Target, a ferredoxin from Streptomyces: MSGRPDADRDTSAAAPESGAGTQTWRVRVDATACMGTGICAGVAPGRFRVRDGVSHPTDEFVPPTQQVVDAAESCPLEAISVTHRDTGARIAPEE

Starting design, a 90-residue minibinder: SLFIRGLRLIRKIMTRHYREFLRRGASFEAFKEVSRETLRELGRAFGIEEYAEDLLEYFIRNADPRRAEASFMQMLKEVMDFIVARMLAQ

In silico complex, binder last:
Amino acid sequence: MSGRPDADRDTSAAAPESGAGTQTWRVRVDATACMGTGICAGVAPGRFRVRDGVSHPTDEFVPPTQQVVDAAESCPLEAISVTHRDTGARIAPEE
Amino acid sequence: SLFIRGLRLIRKIMTRHYREFLRRGASFEAFKEVSRETLRELGRAFGIEEYAEDLLEYFIRNADPRRAEASFMQMLKEVMDFIVARMLAQ
């Protein structure tokens, strides 16, 4: 009974109910809430870049990426928001 | 990871206090009052209670009373850096 029934190792932790196949997340940064600490760039390397004291996502649209969730959950004033592109549903941070 | 959980805790504490500071009108009096509560809560959460009053005195002395929101943001940034540095030294 050691088969591999794990075709979906819960990769759907942030999975939406829509569409099979490719999901796309939208990453936004609120410049008025951003402290420019650089934590986001450290938590999600390559996904954010800090310029002139404000974090900017490298790409506005990304595939589902745990590091981006961690960055949003780690932003001290919740400047980073992650939403599902198709539905607008909130992915991160959690309330 | 423990580090990410610590960052998440910092977020929840700082966001709540920042919102309270704004709710009180973002005045210098709000700055002093809310900073005290913020440093006290962060001190309990991250084991820096012994520094909380000295930090508060430092931030009050160095704040610009006419720019209380900027002063509050700067305080949060410096405290964040202090706590993160201690977490990374573990």
């Amino acid at each position: 009974m050691s088969g591999r029934p794990d075709a979906d190792r819960d990769t759907s932790a942030a999975a939406p109910e829509s569409g099979a196949g490719t999901q796309t997340w939208r990453v936004r940064v609120d410049a008025t809430a951003c402290m420019g600490t650089g934590i986001c760039a450290g938590v999600a390397p390559g996904r954010f870049r800090v310029r002139d004291g404000v974090s900017h996502p490298t790409d506005e649209f990304v595939p589902p990426t745990q590091q981006v969730v961690d960055a949003a959950e780690s932003c001290p004033l919740e400047a980073i928001s992650v939403t599902h592109r198709d539905t607008g549903a909130r992915i991160a941070p959690e309330e | 990871s423990l580090f990410i959980r610590g960052l998440r805790l910092i977020r929840k504490i700082m966001t709540r206090h920042y919102r309270e500071f704004l709710r009180r009108g973002a005045s210098f009096e709000a700055f002093k009052e809310v900073s005290r509560e913020t440093l006290r809560e962060l001190g309990r959460a991250f084991g820096i209670e012994e520094y909380a009053e000295d930090l508060l005195e430092y931030f009050i002395r160095n704040a610009d009373p006419r720019r209380a929101e900027a002063s509050f943001m700067q305080m949060l940034k410096e405290v964040m850096d202090f706590i993160v540095a201690r977490m990374l030294a573990q």

The site combines the target's acidic E73, E78 and E94 with nonpolar surface from its M35, I39, V43, P76 and L77. The binder meets it with helices 1 and 4. All structures and effects on binding described here are computed predictions, with no laboratory measurement behind them. Each variant is made from, and compared with, the best design so far, called the incumbent.

## Variant 1

Q: What does K12D/V84L, pairing substitutions in helices 1 and 4, do to the starting design?

A: The pair is predicted to be very harmful. Binder K12 hydrogen-bonds to the backbone of target E95, while binder V84 only grazes target I39. The variant has no reliable placement on the target. Aspartate may be repelled by the acidic surroundings, but the effects of the two substitutions cannot be separated.

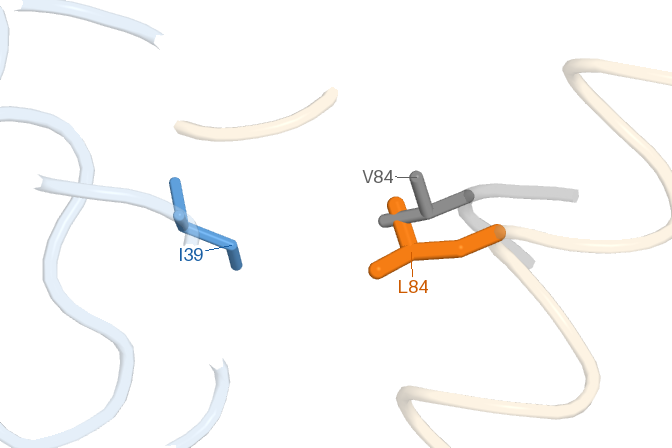
V84L beside target I39, with the old side chain gray, the new one orange and the target blue. In every panel, a dashed line is a polar contact in that particular model; the description keeps to bonds found in a majority of the models.

## Variant 2

Q: How does I4Y, near the start of helix 1, fare?

A: It is predicted to bind much worse. Binder I4 rests against target V43, and with tyrosine no convincing complex emerges. The larger, more polar ring may not fit this nonpolar contact.

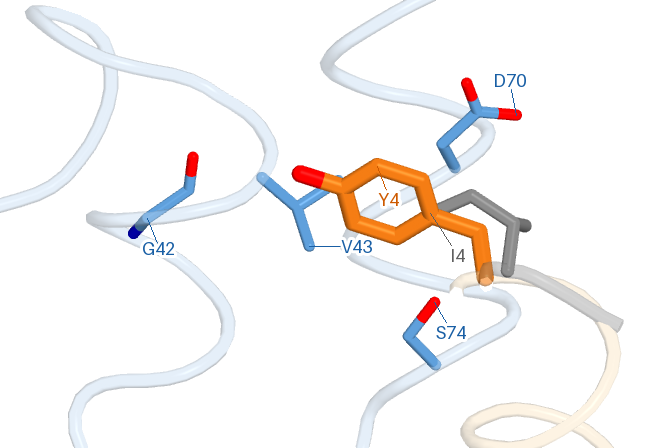
I4Y laid onto the earlier design's pose, with target G42, V43, D70 and S74.

## Variant 3

Q: What follows from R11N, in the middle of helix 1?

A: The substitution is predicted to be very harmful. Binder R11 forms salt bridges with target E73 and E78, hydrogen-bonds to the E73 backbone, and lies against target C75, P76 and P93. Asparagine leaves the binding arrangement uncertain, probably because a short, neutral side chain cannot span the two acids.

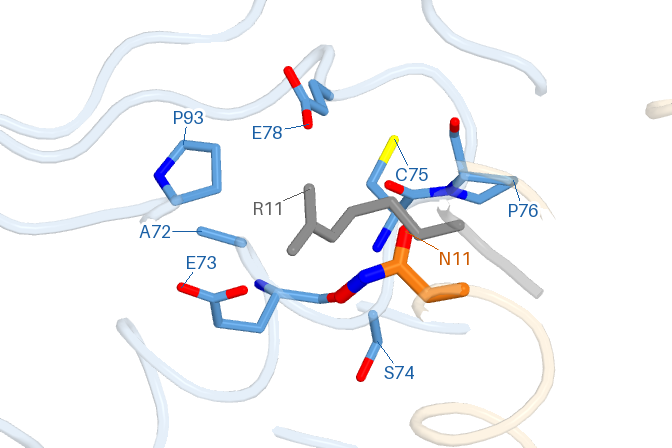
R11N among target E73, C75, P76, E78 and P93.

## Variant 4

Q: What happens with L7Y in helix 1?

A: This variant is predicted to bind far worse. Binder L7 nestles against target I39 and S74, whereas the tyrosine version cannot be placed with confidence. A bulky ring plausibly crowds this spot.

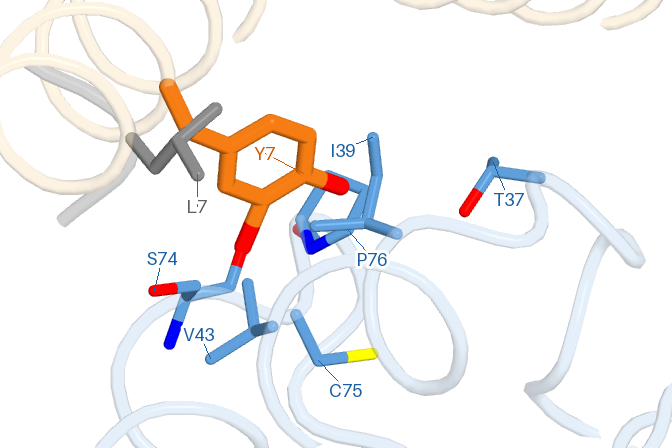
L7Y near target T37, I39, V43, S74 and P76.

## Variant 5

Q: What is the effect of L76R in helix 4?

A: It is predicted to be very helpful, and the variant becomes the incumbent. Binder L76 leans on target L77, while arginine donates a hydrogen bond to the backbone of target P76. That bond, and added positive charge near an acidic site, may explain the gain.

Helix 1 contacts also shift. Binder K12 gains a salt bridge to target E94, and binder T15 trades its hydrogen bond to the target's P76 backbone for one to E78. Binder Y18 and R19 lose their respective contacts with target L77 and E78.

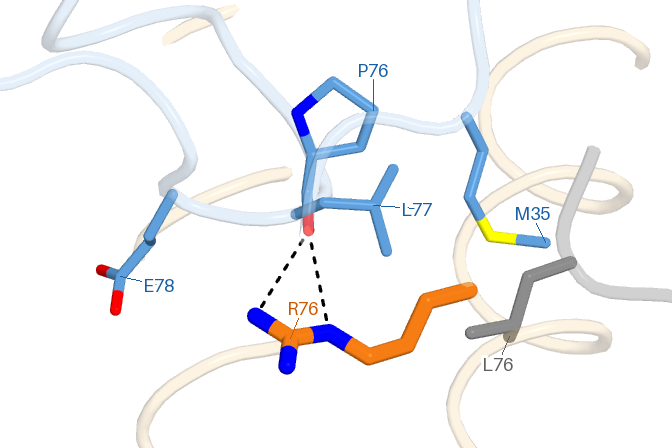
L76R beside target M35, P76, L77 and E78.

## Variant 6

Q: With R76 carried forward, what does R8K in helix 1 do?

A: The result is predicted to bind much worse. In the incumbent, binder R8 lies along target E73, and with lysine there is no dependable model of the complex. Since the charge is unchanged, arginine's reach or its flat guanidinium group may be what matters.

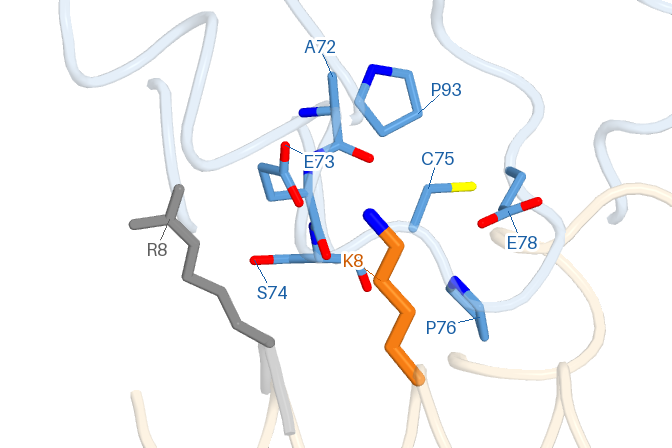
R8K superimposed on the earlier design's pose, near target A72, E73, S74 and P93.

## Variant 7

Q: How does L7T in helix 1 compare with the incumbent?

A: Threonine is predicted to be very harmful. Binder L7 touches target S74, and its replacement leaves the docking unresolved. Taken with L7Y, this suggests a need for a medium-sized nonpolar side chain, as both smaller and larger polar ones fare badly.

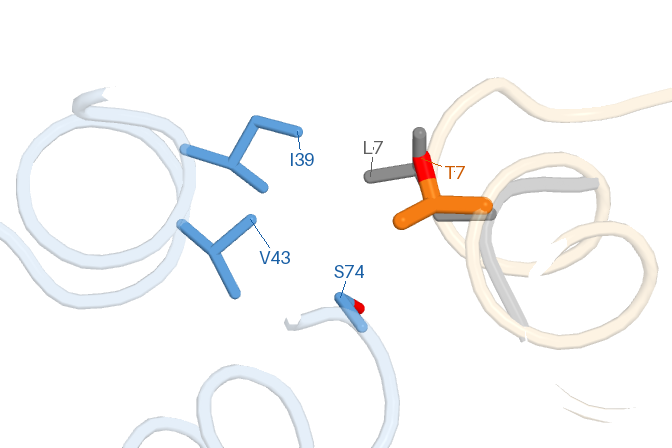
L7T laid onto the earlier design's pose, with target I39, V43 and S74.

## Variant 8

Q: What comes of M73R in helix 4?

A: The variant is predicted to bind better and takes over as incumbent. Binder M73 sits against target L77. Arginine keeps that contact, adds target M35, and hydrogen-bonds to the backbone of target T32 and A33. Its long stem appears to stand in for methionine while its tip reaches the loop's carbonyl oxygens.

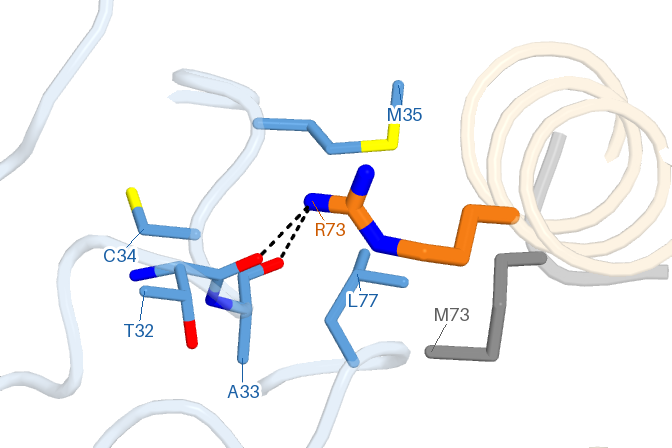
M73R with target T32, A33, C34, M35 and L77.

## Variant 9

Q: On a binder now carrying R73 and R76, what does R5E in helix 1 do?

A: It is predicted to be very harmful. Binder R5 has no lasting contact with the target, yet the variant cannot be reliably positioned. The contacts do not explain this, though longer-range repulsion from the acidic target is possible.

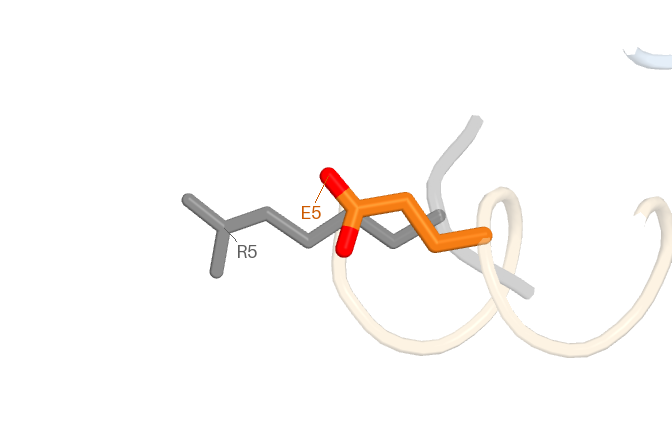
R5E laid onto the earlier design's pose, with no target residue close enough to draw.

## Variant 10

Q: What if helix 1 takes a nonpolar side chain through R11L?

A: This design is predicted to bind far worse. Binder R11 now hydrogen-bonds to the backbone of target E73 and E94, besides pairing with the charges of target E73 and E78. Leucine can make none of these polar bonds, which may be why no clear binding mode appears.

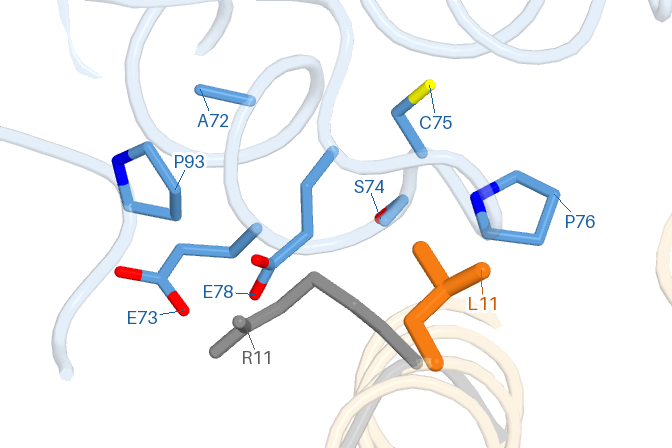
R11L superimposed on the earlier design's pose, among target E73, C75, E78 and P93.

## Variant 11

Q: And an aromatic side chain at that position, R11Y?

A: Tyrosine is predicted to be very harmful. The network around binder R11 gives way to an uncertain complex. Tyrosine offers length and a hydrogen-bonding hydroxyl, but these apparently cannot replace a positive charge between target E73 and E78.

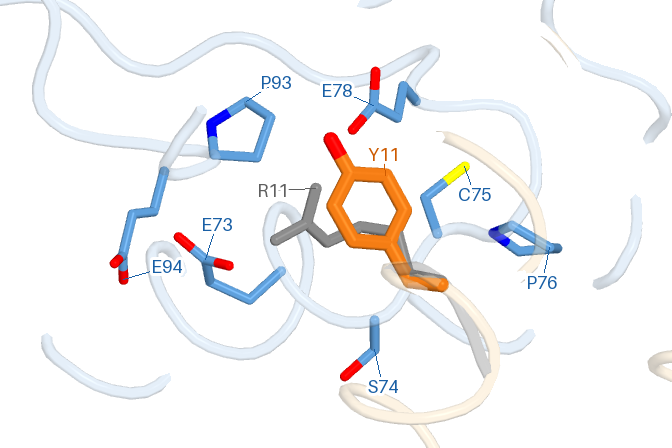
R11Y laid onto the earlier design's pose, with target E73, E78, P93 and E94.

## Variant 12

Q: What does reversing a charge in helix 2 with R40E do?

A: It is predicted to be harmless, leaving binding about the same, and the incumbent stays. Neither arginine nor glutamate makes a consistent target contact here. The contrast with R5E suggests that the cost of a charge reversal depends on where it sits.

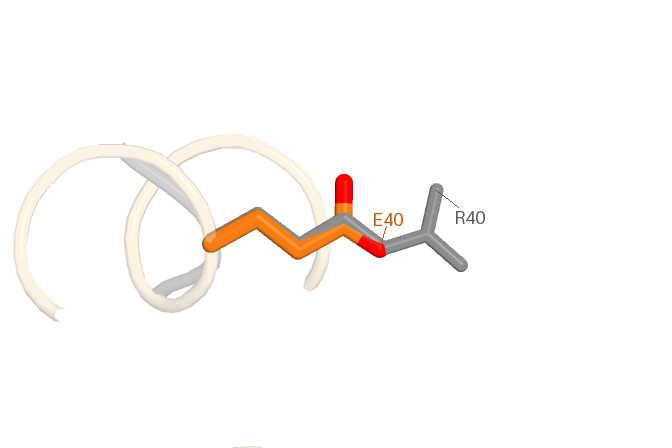
R40E, with no target residue near enough to be shown.

## Variant 13

Q: How does R11H in helix 1 turn out?

A: With histidine, the design is predicted to bind much worse. Where binder R11 links target E73 and E78, the variant yields no trustworthy interface. Histidine is shorter and mostly uncharged at neutral pH, so it probably shares the shortcomings of the other replacements.

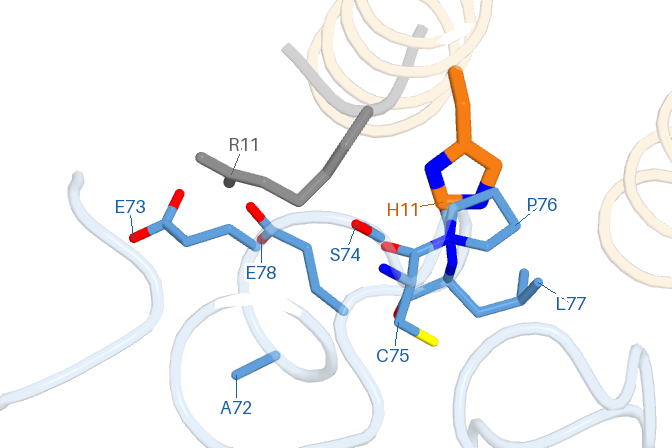
R11H superimposed on the earlier design's pose, near target E73, C75, P76 and E78.

## Variant 14

Q: What about K32L/R76L, which alters helix 2 and restores the original leucine in helix 4?

A: Together they are predicted to be helpful, and both pass into the new incumbent. Binder position 32 has no stable target contact before or after. Binder L76 gives up arginine's hydrogen bond to the target's P76 backbone, keeps contact with target L77 and adds target M35.

Elsewhere, binder R8 gains a salt bridge to target E73, binder R11 meets target P76, and binder T15 switches its hydrogen bond from target E78 back to the P76 backbone. Binder R73 loses its contact with target L77. Perhaps R76 matters less once R73 is present, or L32 steadies the binder's fold, but neither substitution can be credited alone.

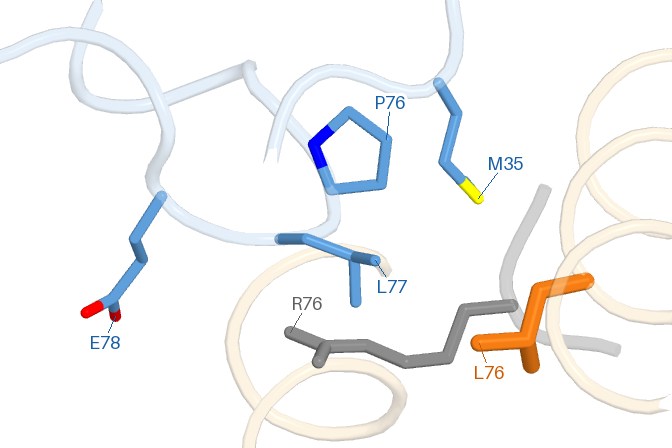
R76L beside target M35, P76, L77 and E78.

## Variant 15

Q: What is the effect of K12N in helix 1?

A: The variant is predicted to bind worse. Binder K12 hydrogen-bonds to the backbone of target E95, whereas asparagine holds no regular contact, and binder R11 also loses touch with target P93. Lysine's length and charge seem suited to the target's acidic tail.

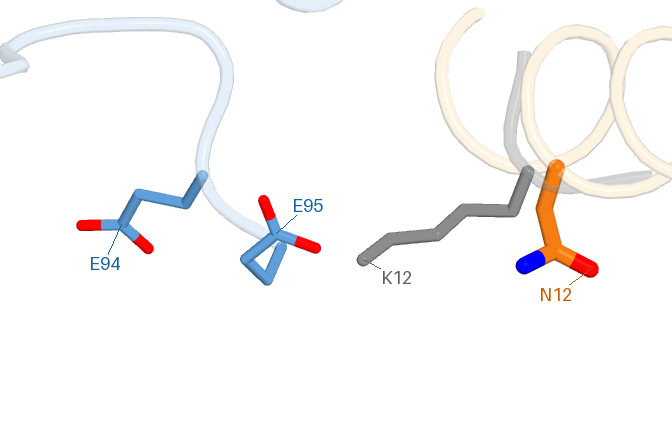
K12N near target E94 and E95.

## Variant 16

Q: What happens when R11W/T15N changes adjacent turns of helix 1?

A: The combination is predicted to be very harmful. Binder R11 bridges target E73 and E78, while binder T15 bonds to the target's P76 backbone and touches E78. The variant finds no well-defined placement. Losing R11 could suffice, judging by its earlier replacements, so the effect of T15N remains unknown.

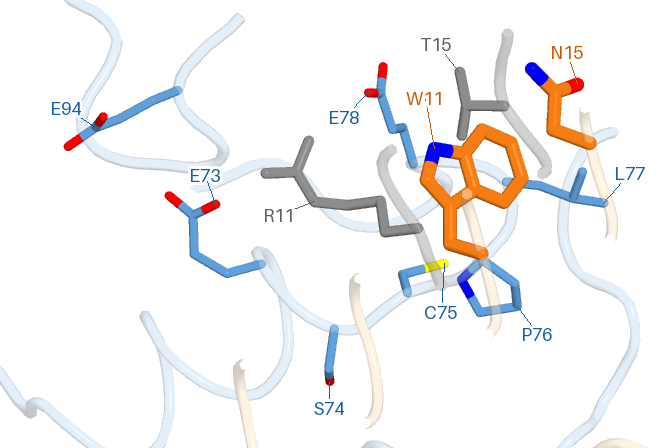
R11W/T15N with target E73, P76, L77, E78 and E94.

## Variant 17

Q: How does R73Q in helix 4 fare?

A: It is predicted to bind far worse. In the incumbent, binder R73 hydrogen-bonds to the backbone of target T32 and C34. Glutamine merely brushes target T32, M35 and L77, and binder R11 loses its contact with target P93. Although glutamine can donate hydrogen bonds, it is probably too short to make these.

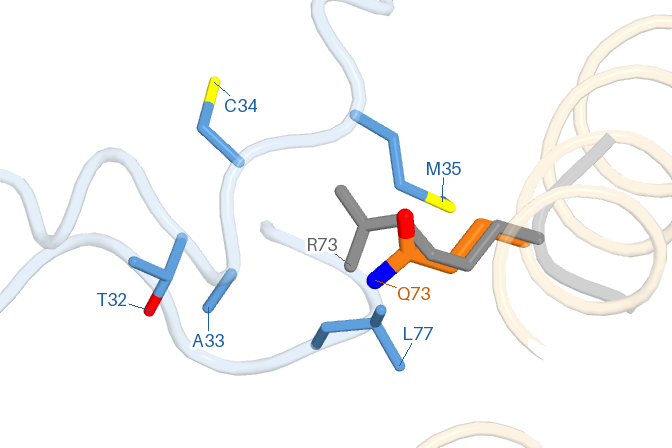
R73Q with target T32, A33, C34, M35 and L77.

## Variant 18

Q: What does K77A in helix 4 do?

A: Alanine is predicted to be very harmful. Binder K77 rests on target T37, whereas alanine contacts target M35. Binder R11 gains contact with target S74, and binder R73 touches target A33 and bonds to its backbone. These contacts do not readily explain so large a decline, though the lost positive charge may contribute.

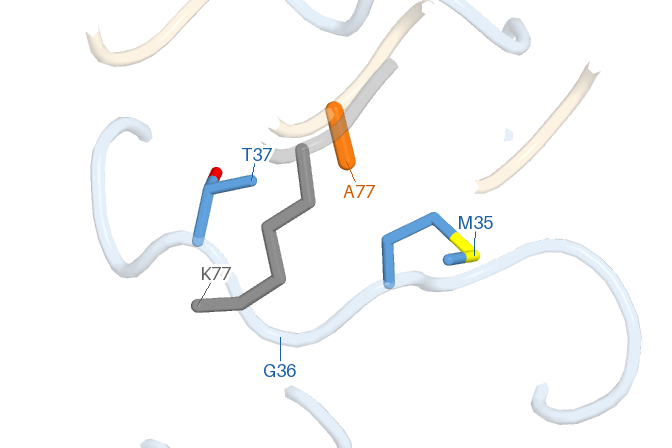
K77A beside target M35, G36 and T37.

## What this target wants

The best design overall carries K32L/M73R relative to the start and is predicted to bind far better, with a confidently modelled interface.

Its sequence: SLFIRGLRLIRKIMTRHYREFLRRGASFEAFLEVSRETLRELGRAFGIEEYAEDLLEYFIRNADPRRAEASFRQMLKEVMDFIVARMLAQ

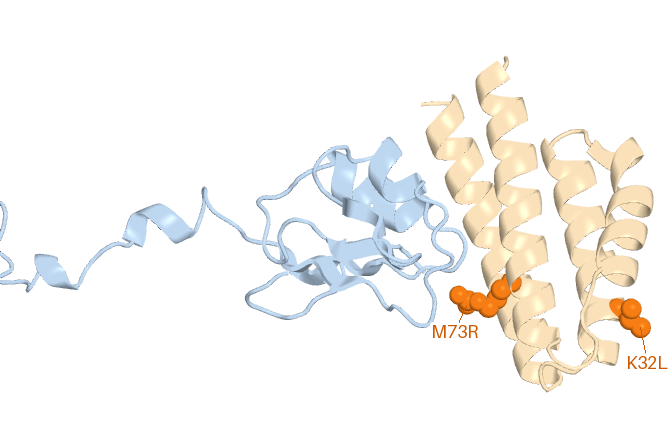
The whole final complex, with the target pale blue, the binder pale orange and the K32L/M73R side chains as orange spheres.

The predictions favor a positively charged helix 1 facing the target's acids. Binder R11 is central, spanning target E73 and E78, supported by arginine at binder position 8 and lysine at 12. Aliphatic side chains are favored at binder positions 4 and 7, against target V43 and S74. Binder T15, Y18, R19 and M80 add contacts around target P76, L77 and E78, though none is varied alone.

On helix 4, the predictions favor arginine at 73 to reach the backbone of target T32 and C34, and lysine at 77 beside target T37. Binder position 76 appears to depend on context: arginine is preferred alongside M73, while the best design has leucine alongside R73 and L32.

The predictions argue against replacing binder R11, putting tyrosine at 4 or 7, shortening the side chains at 7, 8, 12, 73 or 77, and placing glutamate at 5. Even a swap that preserves charge, or one outside the direct contacts, can carry a large predicted cost.